The binder covers a mostly helical surface of an anti-sigma factor antagonist from Actinomycetota, where exposed hydrophobic side chains and glycines lie between charged edges. It is a 69-residue minibinder that lays two helices across this surface. All structures and outcomes here come from a model's assessment of the interface and are computed, not measured.

Target sequence: MEGPQRRHGDSGDSVGELAEGRAAEIVIDTGIEPTGAPLITVSGELDSSNVASLEAAIASITAERPERLVFDLSGLRFMDSAGISALIGATGKVRDVRLREPSQAVRRVIELTGLTGVLPIGP

Starting binder sequence: SKEEEKKAVKEAIRELVKPYMETVAAYYKAMEETESEKEKEKLRKAFEKIKKKFIKDLPKLLEKLWELN

A model of the two together, with the target as the first chain:
Amino acid sequence: MEGPQRRHGDSGDSVGELAEGRAAEIVIDTGIEPTGAPLITVSGELDSSNVASLEAAIASITAERPERLVFDLSGLRFMDSAGISALIGATGKVRDVRLREPSQAVRRVIELTGLTGVLPIGP
Amino acid sequence: SKEEEKKAVKEAIRELVKPYMETVAAYYKAMEETESEKEKEKLRKAFEKIKKKFIKDLPKLLEKLWELN
């Protein structure tokens, strides 16, 4: 079955409804890694439109004051300053924050900003 | 209250980080567009000063947030 995926051509080229940028989609999962540390898995694209979801997961996990918190970024395709700020905020609640498996693009953002010391990447 | 102070510190972190990341992007774009080695060196020195201030200021906010938790 094929849905009606037609693009309707009409005379809208001069009529400006603001084309909203597509809202970024994010999936946040929480768990425990094999070492026993809390794990937050972030998939999709992270920006100011959805960062509250990540902040809520961080707040929930850090309420127990864990010694270590791991972020699995293997499914994260994009992150802006809102995402960076949320991760930095976690370092004010947990002494050992680790980022795992960032894409090259996400890794480059962390490295170019000079934040590898604040947001260590690794096991 | 402590909750209002935590909110204020988190907002201060966002206000520090957002313009800094914009500056980083602008710096690397300018470096790509600049051909003169002398002009590149001026850009590099200016950016290192900005980066140094950011690396100095961010931990102060993190320590404040840590103290409030």

The binder's first helix runs past target Lys93, Glu55, Ser81, Ile84, Leu112 and Thr113. Its second helix covers target Leu115, Ile88, Gly89 and Gly92, and its last residue reaches target Arg65. Each design makes one or more replacements in the baseline, meaning the best binder so far, and is compared with it.

## Design 1: Leu58 and Leu62

The predicted interface for Leu58→Phe + Leu62→Gln is likely worse than that of the baseline. Both leucines sit on the binder's second helix and rest against target Ile88, whereas the variant has no reliable pose. A bulky ring and a polar amide may each fit this hydrophobic spot poorly, but their effects cannot be separated.

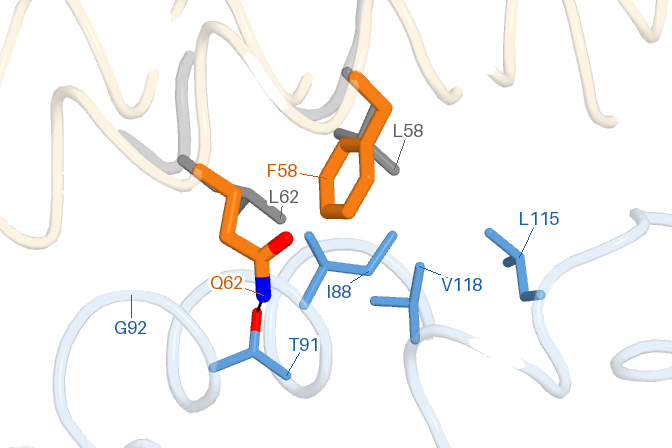
Leu58→Phe + Leu62→Gln near target Ile88, Leu115 and Val118, with old side chains in gray, new ones in orange and target residues in blue. Each close-up shows one of several predicted models, with close polar atoms joined by dashes; the text counts only contacts that most of the models share.

## Design 2: Trp66

If the binder undergoes Trp66→Phe, its complex is expected to form about as readily. At the end of the second helix, the tryptophan lies across target Gly92, Lys93, Val94 and Arg95. Phenylalanine keeps all but Val94 and adds a backbone hydrogen bond with Gly92, while binder Val17 loses touch with target Ser81. The larger ring seems dispensable, and the baseline stays.

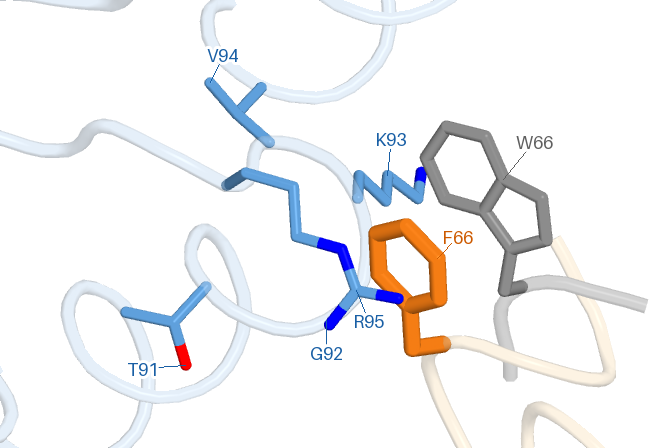
Trp66→Phe beside target Gly92, Lys93, Val94 and Arg95.

## Design 3: Phe54, Ile55 and Leu62

If you make Phe54→Tyr + Ile55→Leu + Leu62→Val, predicted binding goes down. Along the baseline's second helix, Phe54 meets target Leu115, Ile55 grazes target Gly114 and Leu62 meets target Ile88. The model cannot place the variant with confidence. An added hydroxyl at 54 or a shorter reach at 62 could disturb the packing, though neither is tested alone here.

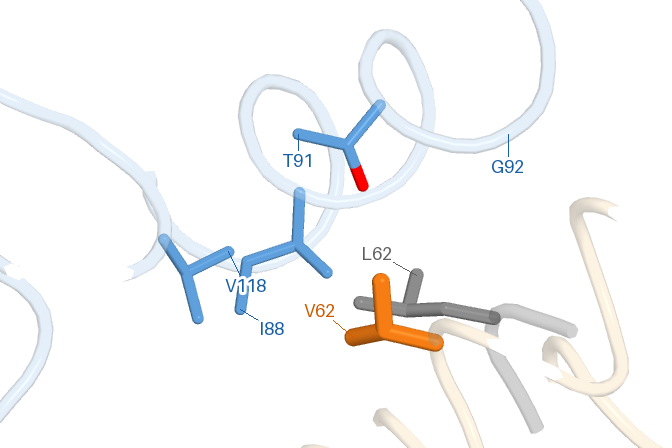
Leu62→Val near target Ile88, Thr91, Gly92 and Val118.

## Design 4: Arg14

With Arg14→Asn, the binder may well bind about as before, according to the prediction. This first-helix residue trades a salt bridge with target Glu55 for a hydrogen bond to target Ser85. Elsewhere, binder Trp66 gains a backbone hydrogen bond with target Gly92, and binder Val17 leaves target Ser81. One polar contact appears able to stand in for another, but the baseline is unchanged.

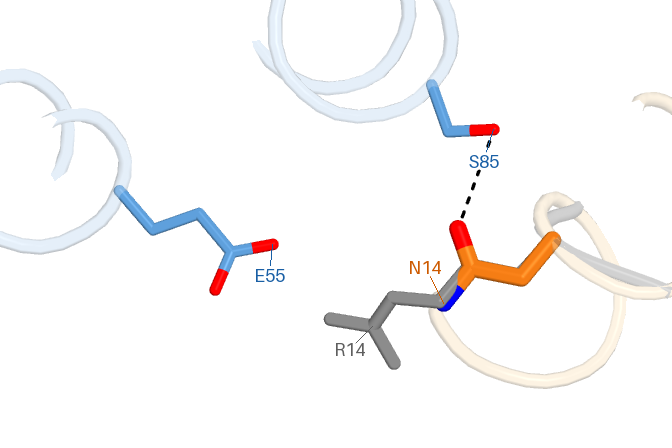
Arg14→Asn with target Glu55 and Ser85.

## Design 5: Arg14 and Phe54

The Arg14→Asp + Phe54→Leu form is predicted to grip the target less tightly. No dependable pose remains in which to trace contacts. Aspartate would put a negative charge where arginine pairs with target Glu55, and leucine offers target Leu115 less surface than the ring does. Either could contribute.

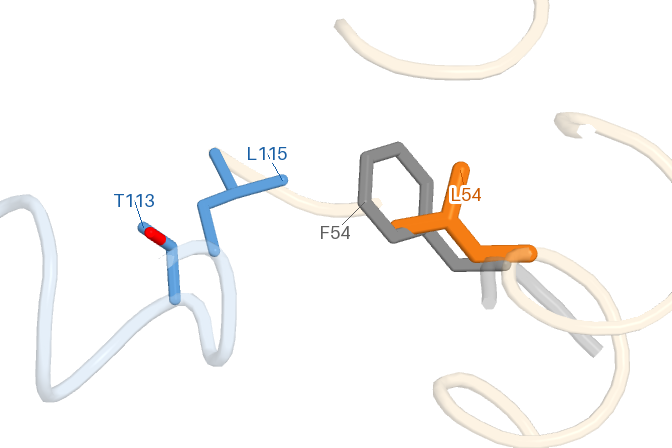
Phe54→Leu, laid onto the baseline pose, near target Thr113 and Leu115.

## Design 6: Tyr28, Phe54 and Leu65

The modelled interface for Tyr28→Met + Phe54→Tyr + Leu65→Ala is likely poorer than the baseline's. The original side chains cover target Leu112, Leu115 and the Gly89/Gly92 pair, respectively, and the variant's placement is uncertain. Glycines leave room for a partner's side chain to lie close to a helix, and alanine may be too short to fill it. With three contacts altered together, that is only one possible cause.

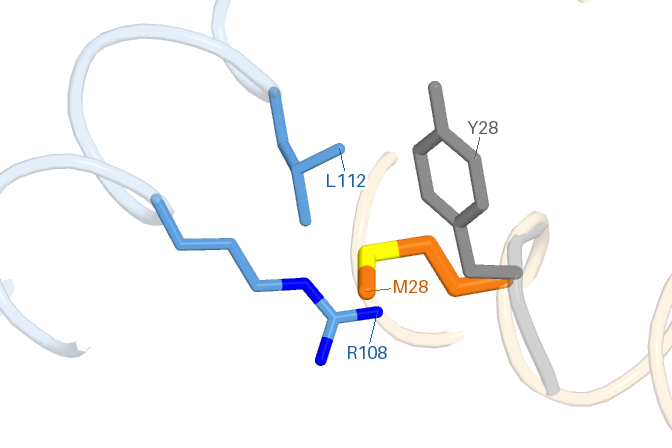
Tyr28→Met, laid onto the baseline pose, near target Arg108 and Leu112.

## Design 7: Lys10

If the binder undergoes Lys10→Leu, its complex is predicted to form far more readily. The lysine, on the first helix, holds a positive charge close to target Lys93. Leucine is neutral and only brushes target Gly89 and Lys93, so relief from repulsion is a likelier explanation than new packing. Binder Trp66 gains a backbone hydrogen bond with target Gly92, while binder Asn69 loses its bond to that residue. This design becomes the baseline.

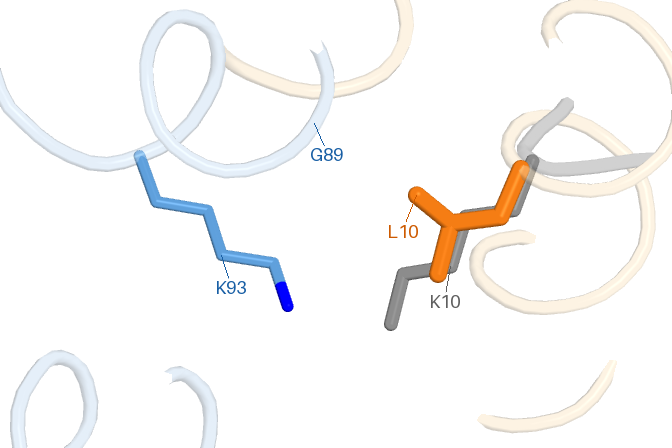
Lys10→Leu beside target Gly89 and Lys93.

## Design 8: Lys6 and Thr34

If you make Lys6→Glu + Thr34→Ser, computed binding drops sharply. Neither original residue has a stable target contact, and the serine, in a binder loop, makes none either. Glu6 on the first helix forms a salt bridge with target Lys93. Binder Ile13 also gains contact with target Ile88, while binder Asn69 stops packing against Lys93. These mostly attractive-looking changes do not explain so large a loss.

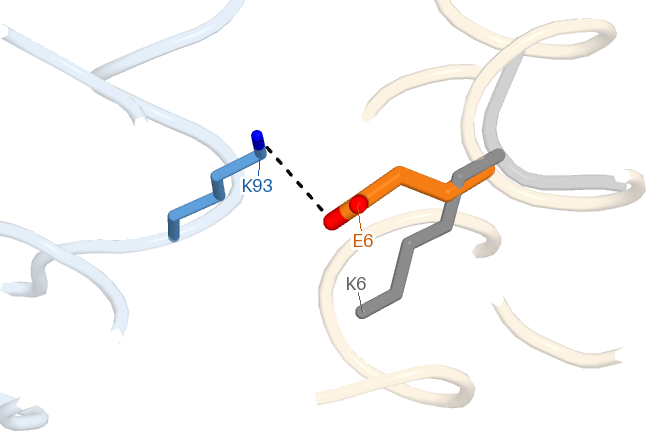
Lys6→Glu next to target Lys93.

## Design 9: Leu62 and Leu65

With Leu62→Ala + Leu65→Phe, the binder is expected to bind much less avidly. In the baseline, Leu62 covers target Ile88, and Leu65 lies on target Gly89, Gly92 and Lys93. The variant finds no convincing pose. Shrinking one side chain while enlarging its neighbour may leave a gap beside a bump, keeping the helices from settling together.

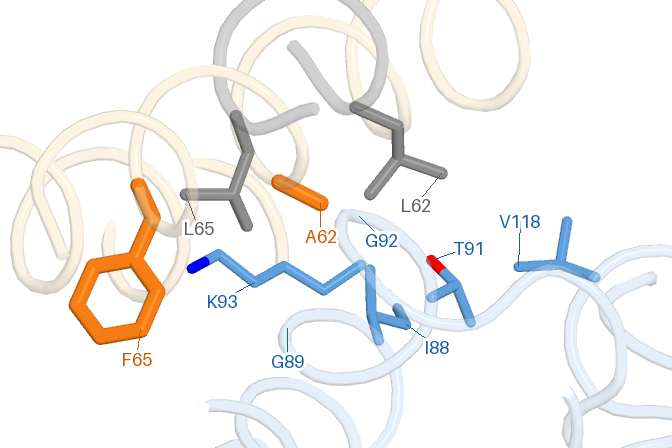
Leu62→Ala + Leu65→Phe facing target Ile88, Gly89, Gly92 and Lys93.

## Design 10: Leu62 and Trp66

The Leu62→Phe + Trp66→Arg form grips the target far less tightly in the prediction. Its pose is too uncertain to show what replaces the leucine's contact with target Ile88, or the tryptophan's with target Gly92 through Arg95. A ring may crowd position 62, and arginine brings positive charge near target Lys93 and Arg95, but the pair does not reveal which matters.

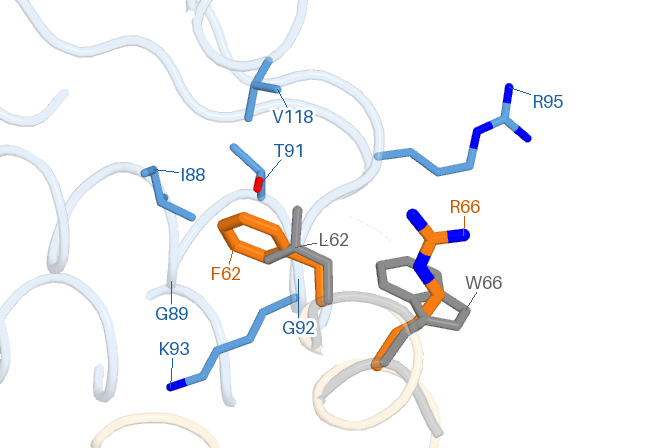
Leu62→Phe + Trp66→Arg, laid onto the baseline pose, near target Ile88, Gly92, Lys93 and Arg95.

## Design 11: Trp66 and Asn69

The predicted interface for Trp66→Lys + Asn69→Gln is likely better than that of the baseline. Lys66 gives up the ring's packing but retains the backbone hydrogen bond with target Gly92. At the binder's tail, Gln69 keeps a backbone hydrogen bond to target Arg65 and still rests on target Lys93. Its other hydrogen bond moves from the backbone of Lys93 to that of target Thr62, and binder Ile13 picks up target Ile88.

The longer amide may help, although neither replacement can take the credit alone. Position 66 evidently tolerates a positive charge, which weakens charge as the explanation for design 10. Both replacements enter the baseline.

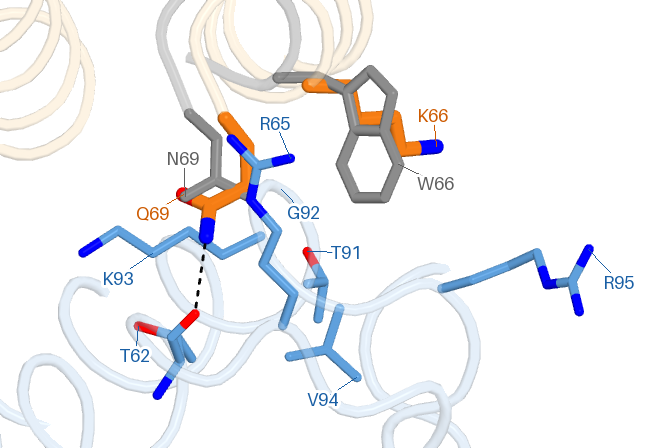
Trp66→Lys + Asn69→Gln among target Thr62, Arg65, Gly92 and Lys93.

## Design 12: Arg14 and Gln69

If the binder undergoes Arg14→Lys + Gln69→Tyr, its modelled complex forms much less readily. Lys14 preserves the salt bridge with target Glu55. Tyr69 keeps the contacts with target Arg65 and Lys93 but lacks the hydrogen bond to target Thr62, while binder Met21 gains contact with target Thr113. The ring may suit the tail poorly, though these modest contact changes hardly account for the size of the drop.

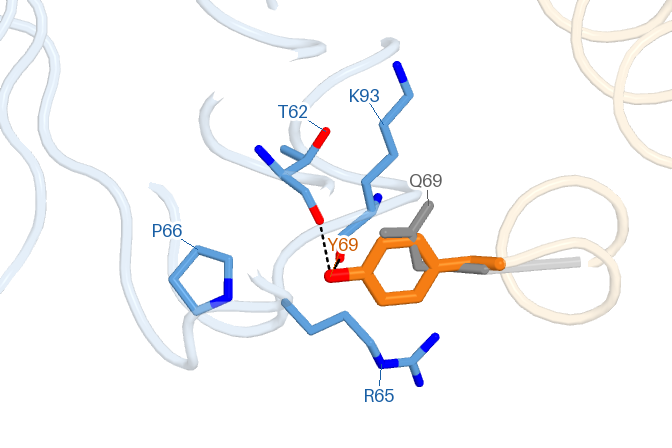
Gln69→Tyr near target Thr62, Arg65, Pro66 and Lys93.

## Design 13: Lys6

If you make Lys6→Glu alone, predicted binding goes down. Where the lysine has no lasting contact, glutamate packs against target Lys93 and forms a salt bridge with it, and binder Gln69 loses its hydrogen bond to target Thr62. As in design 8, the bridge comes with a lost contact at the binder's tail. Engaging Lys93 from position 6 may therefore unsettle that end of the interface.

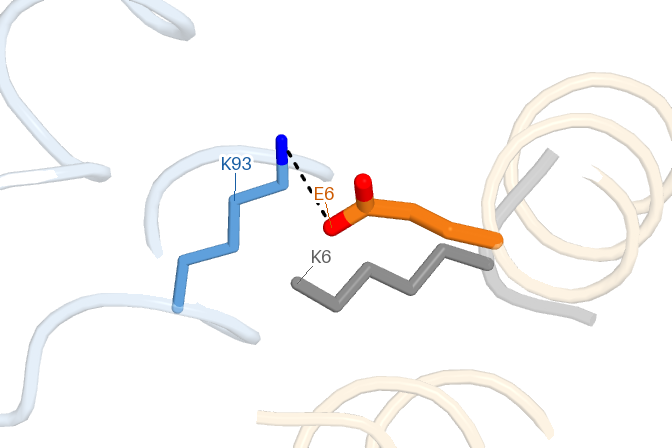
Lys6→Glu beside target Lys93.

## Design 14: Leu10, Lys18 and Phe54

With Leu10→Ile + Lys18→Ser + Phe54→Ile, the binder is predicted to bind far less avidly. The original residues skim target Gly89 and Lys93, lean on target Ser81 and cover target Leu115, respectively. No trustworthy pose emerges for the variant. Shorter side chains at 18 and 54 could remove packing from both helices, but the individual costs are unknown.

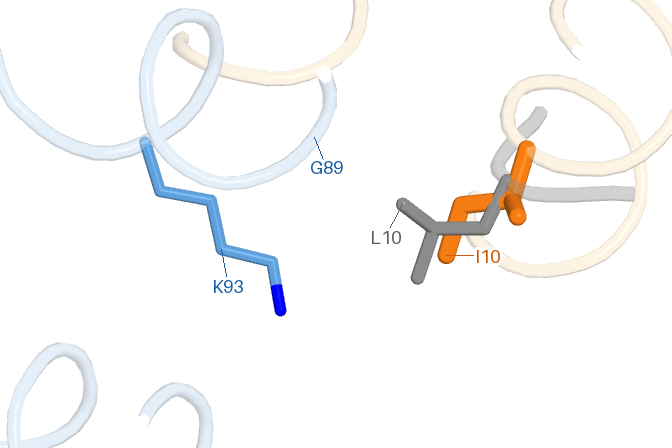
Leu10→Ile, laid onto the baseline pose, near target Gly89 and Lys93.

## Design 15: Lys2, Glu11 and Leu62

The Lys2→Arg + Glu11→Gln + Leu62→Ile form is expected to grip the target more tightly. Positions 2 and 11, on the first helix, make no steady target contact before or after. Ile62 rests on target Ile88 as leucine does, with the same size but different branching. Binder Leu65 loses contact with target Lys93, and binder Gln69 loses its bond to target Thr62, so that bond is apparently not essential. The contacts do not explain the gain or assign it to one replacement. All three are carried forward.

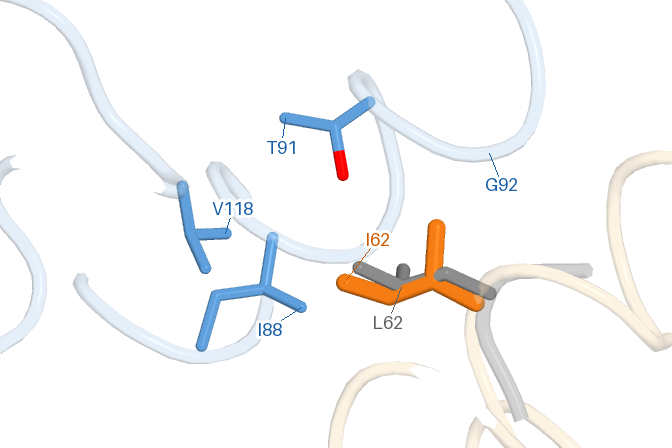
Leu62→Ile near target Ile88, Thr91, Gly92 and Val118.

## Design 16: Phe54

The computed interface for Phe54→Tyr is likely far worse than the baseline's. Phenylalanine packs against target Leu115, but tyrosine holds no steady contact and the pose shifts. Binder Lys6 and Leu10 move onto target Gly92, while binder Ile13, Arg14 and Val17 lose target Ser85, Glu55 and Ser81, respectively. The only chemical difference is a hydroxyl, which probably fits badly in this hydrophobic spot. It may also have contributed to the losses in designs 3 and 6.

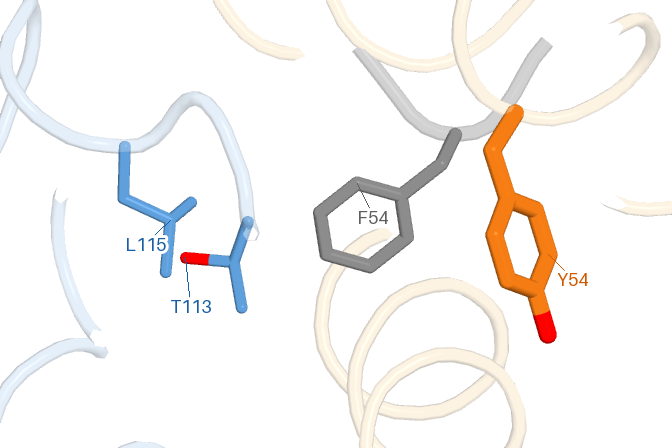
Phe54→Tyr beside target Thr113 and Leu115.

## Design 17: Ile13 and Tyr28

If the binder undergoes Ile13→Gln + Tyr28→Val, its complex is predicted to form far less readily. On the first helix, Gln13 still touches target Ile88 but swaps packing against target Ser85 for a hydrogen bond to its backbone. Val28 scarcely reaches target Leu112, which tyrosine covers. Binder Ile55 and Ile62 gain target Gly114 and Val118, but binder Val17, Leu65 and Lys66 lose contacts with target Ser81, Gly89 and Gly92. Reduced hydrophobic cover at either replaced position is a plausible cause, and the baseline stays.

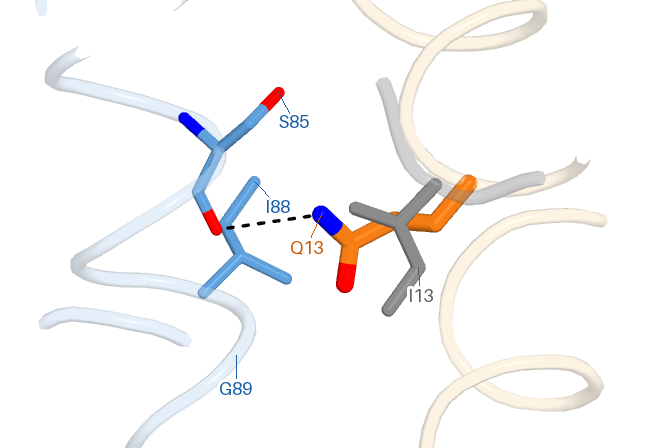
Ile13→Gln near target Ser85, Ile88 and Gly89.

## What the predictions favor

The best binder is design 15, which differs from the start by Lys2→Arg + Lys10→Leu + Glu11→Gln + Leu62→Ile + Trp66→Lys + Asn69→Gln. Its interface is modelled with confidence and is predicted to be far better than the starting one.

Final binder sequence: SREEEKKAVLQAIRELVKPYMETVAAYYKAMEETESEKEKEKLRKAFEKIKKKFIKDLPKLIEKLKELQ

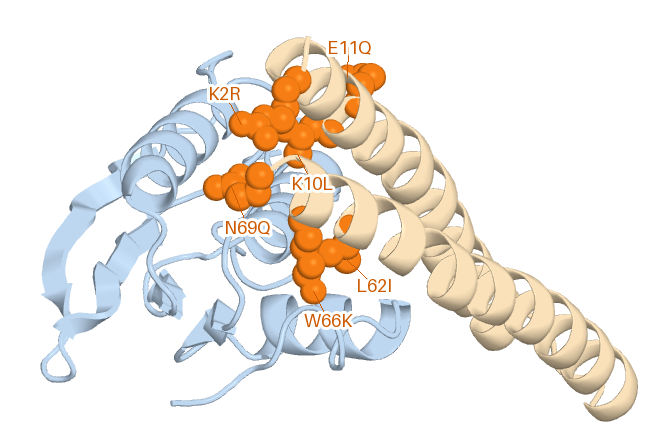
The whole final complex, with the target in pale blue, the binder in pale orange and side chains that differ from the start as orange spheres.

The predictions favor hydrophobic cover across the middle of this surface. Binder Ile13, Leu58 and Ile62 surround target Ile88, and binder Leu65 lies over target Gly89 and Gly92. Binder Val17 and Met21 cover target Ser81 and Ile84, while binder Tyr20, Val24 and Tyr28 cover target Leu112 and Thr113. Position 54 does best with phenylalanine against target Leu115. Position 62 does best with leucine or isoleucine, although every alternative there comes with other replacements.

At the edges, the predictions favor a neutral residue such as leucine at binder position 10, near target Lys93. Position 14 accepts arginine paired with target Glu55 or asparagine bonded to target Ser85. Position 66 needs no aromatic ring, and lysine there works well together with glutamine at 69.

The clearest things to avoid are lysine at binder position 10, tyrosine at 54 and glutamate at 6, despite the salt bridge it makes. Combinations that shrink the hydrophobic contact residues or make them polar also fare poorly in the predictions.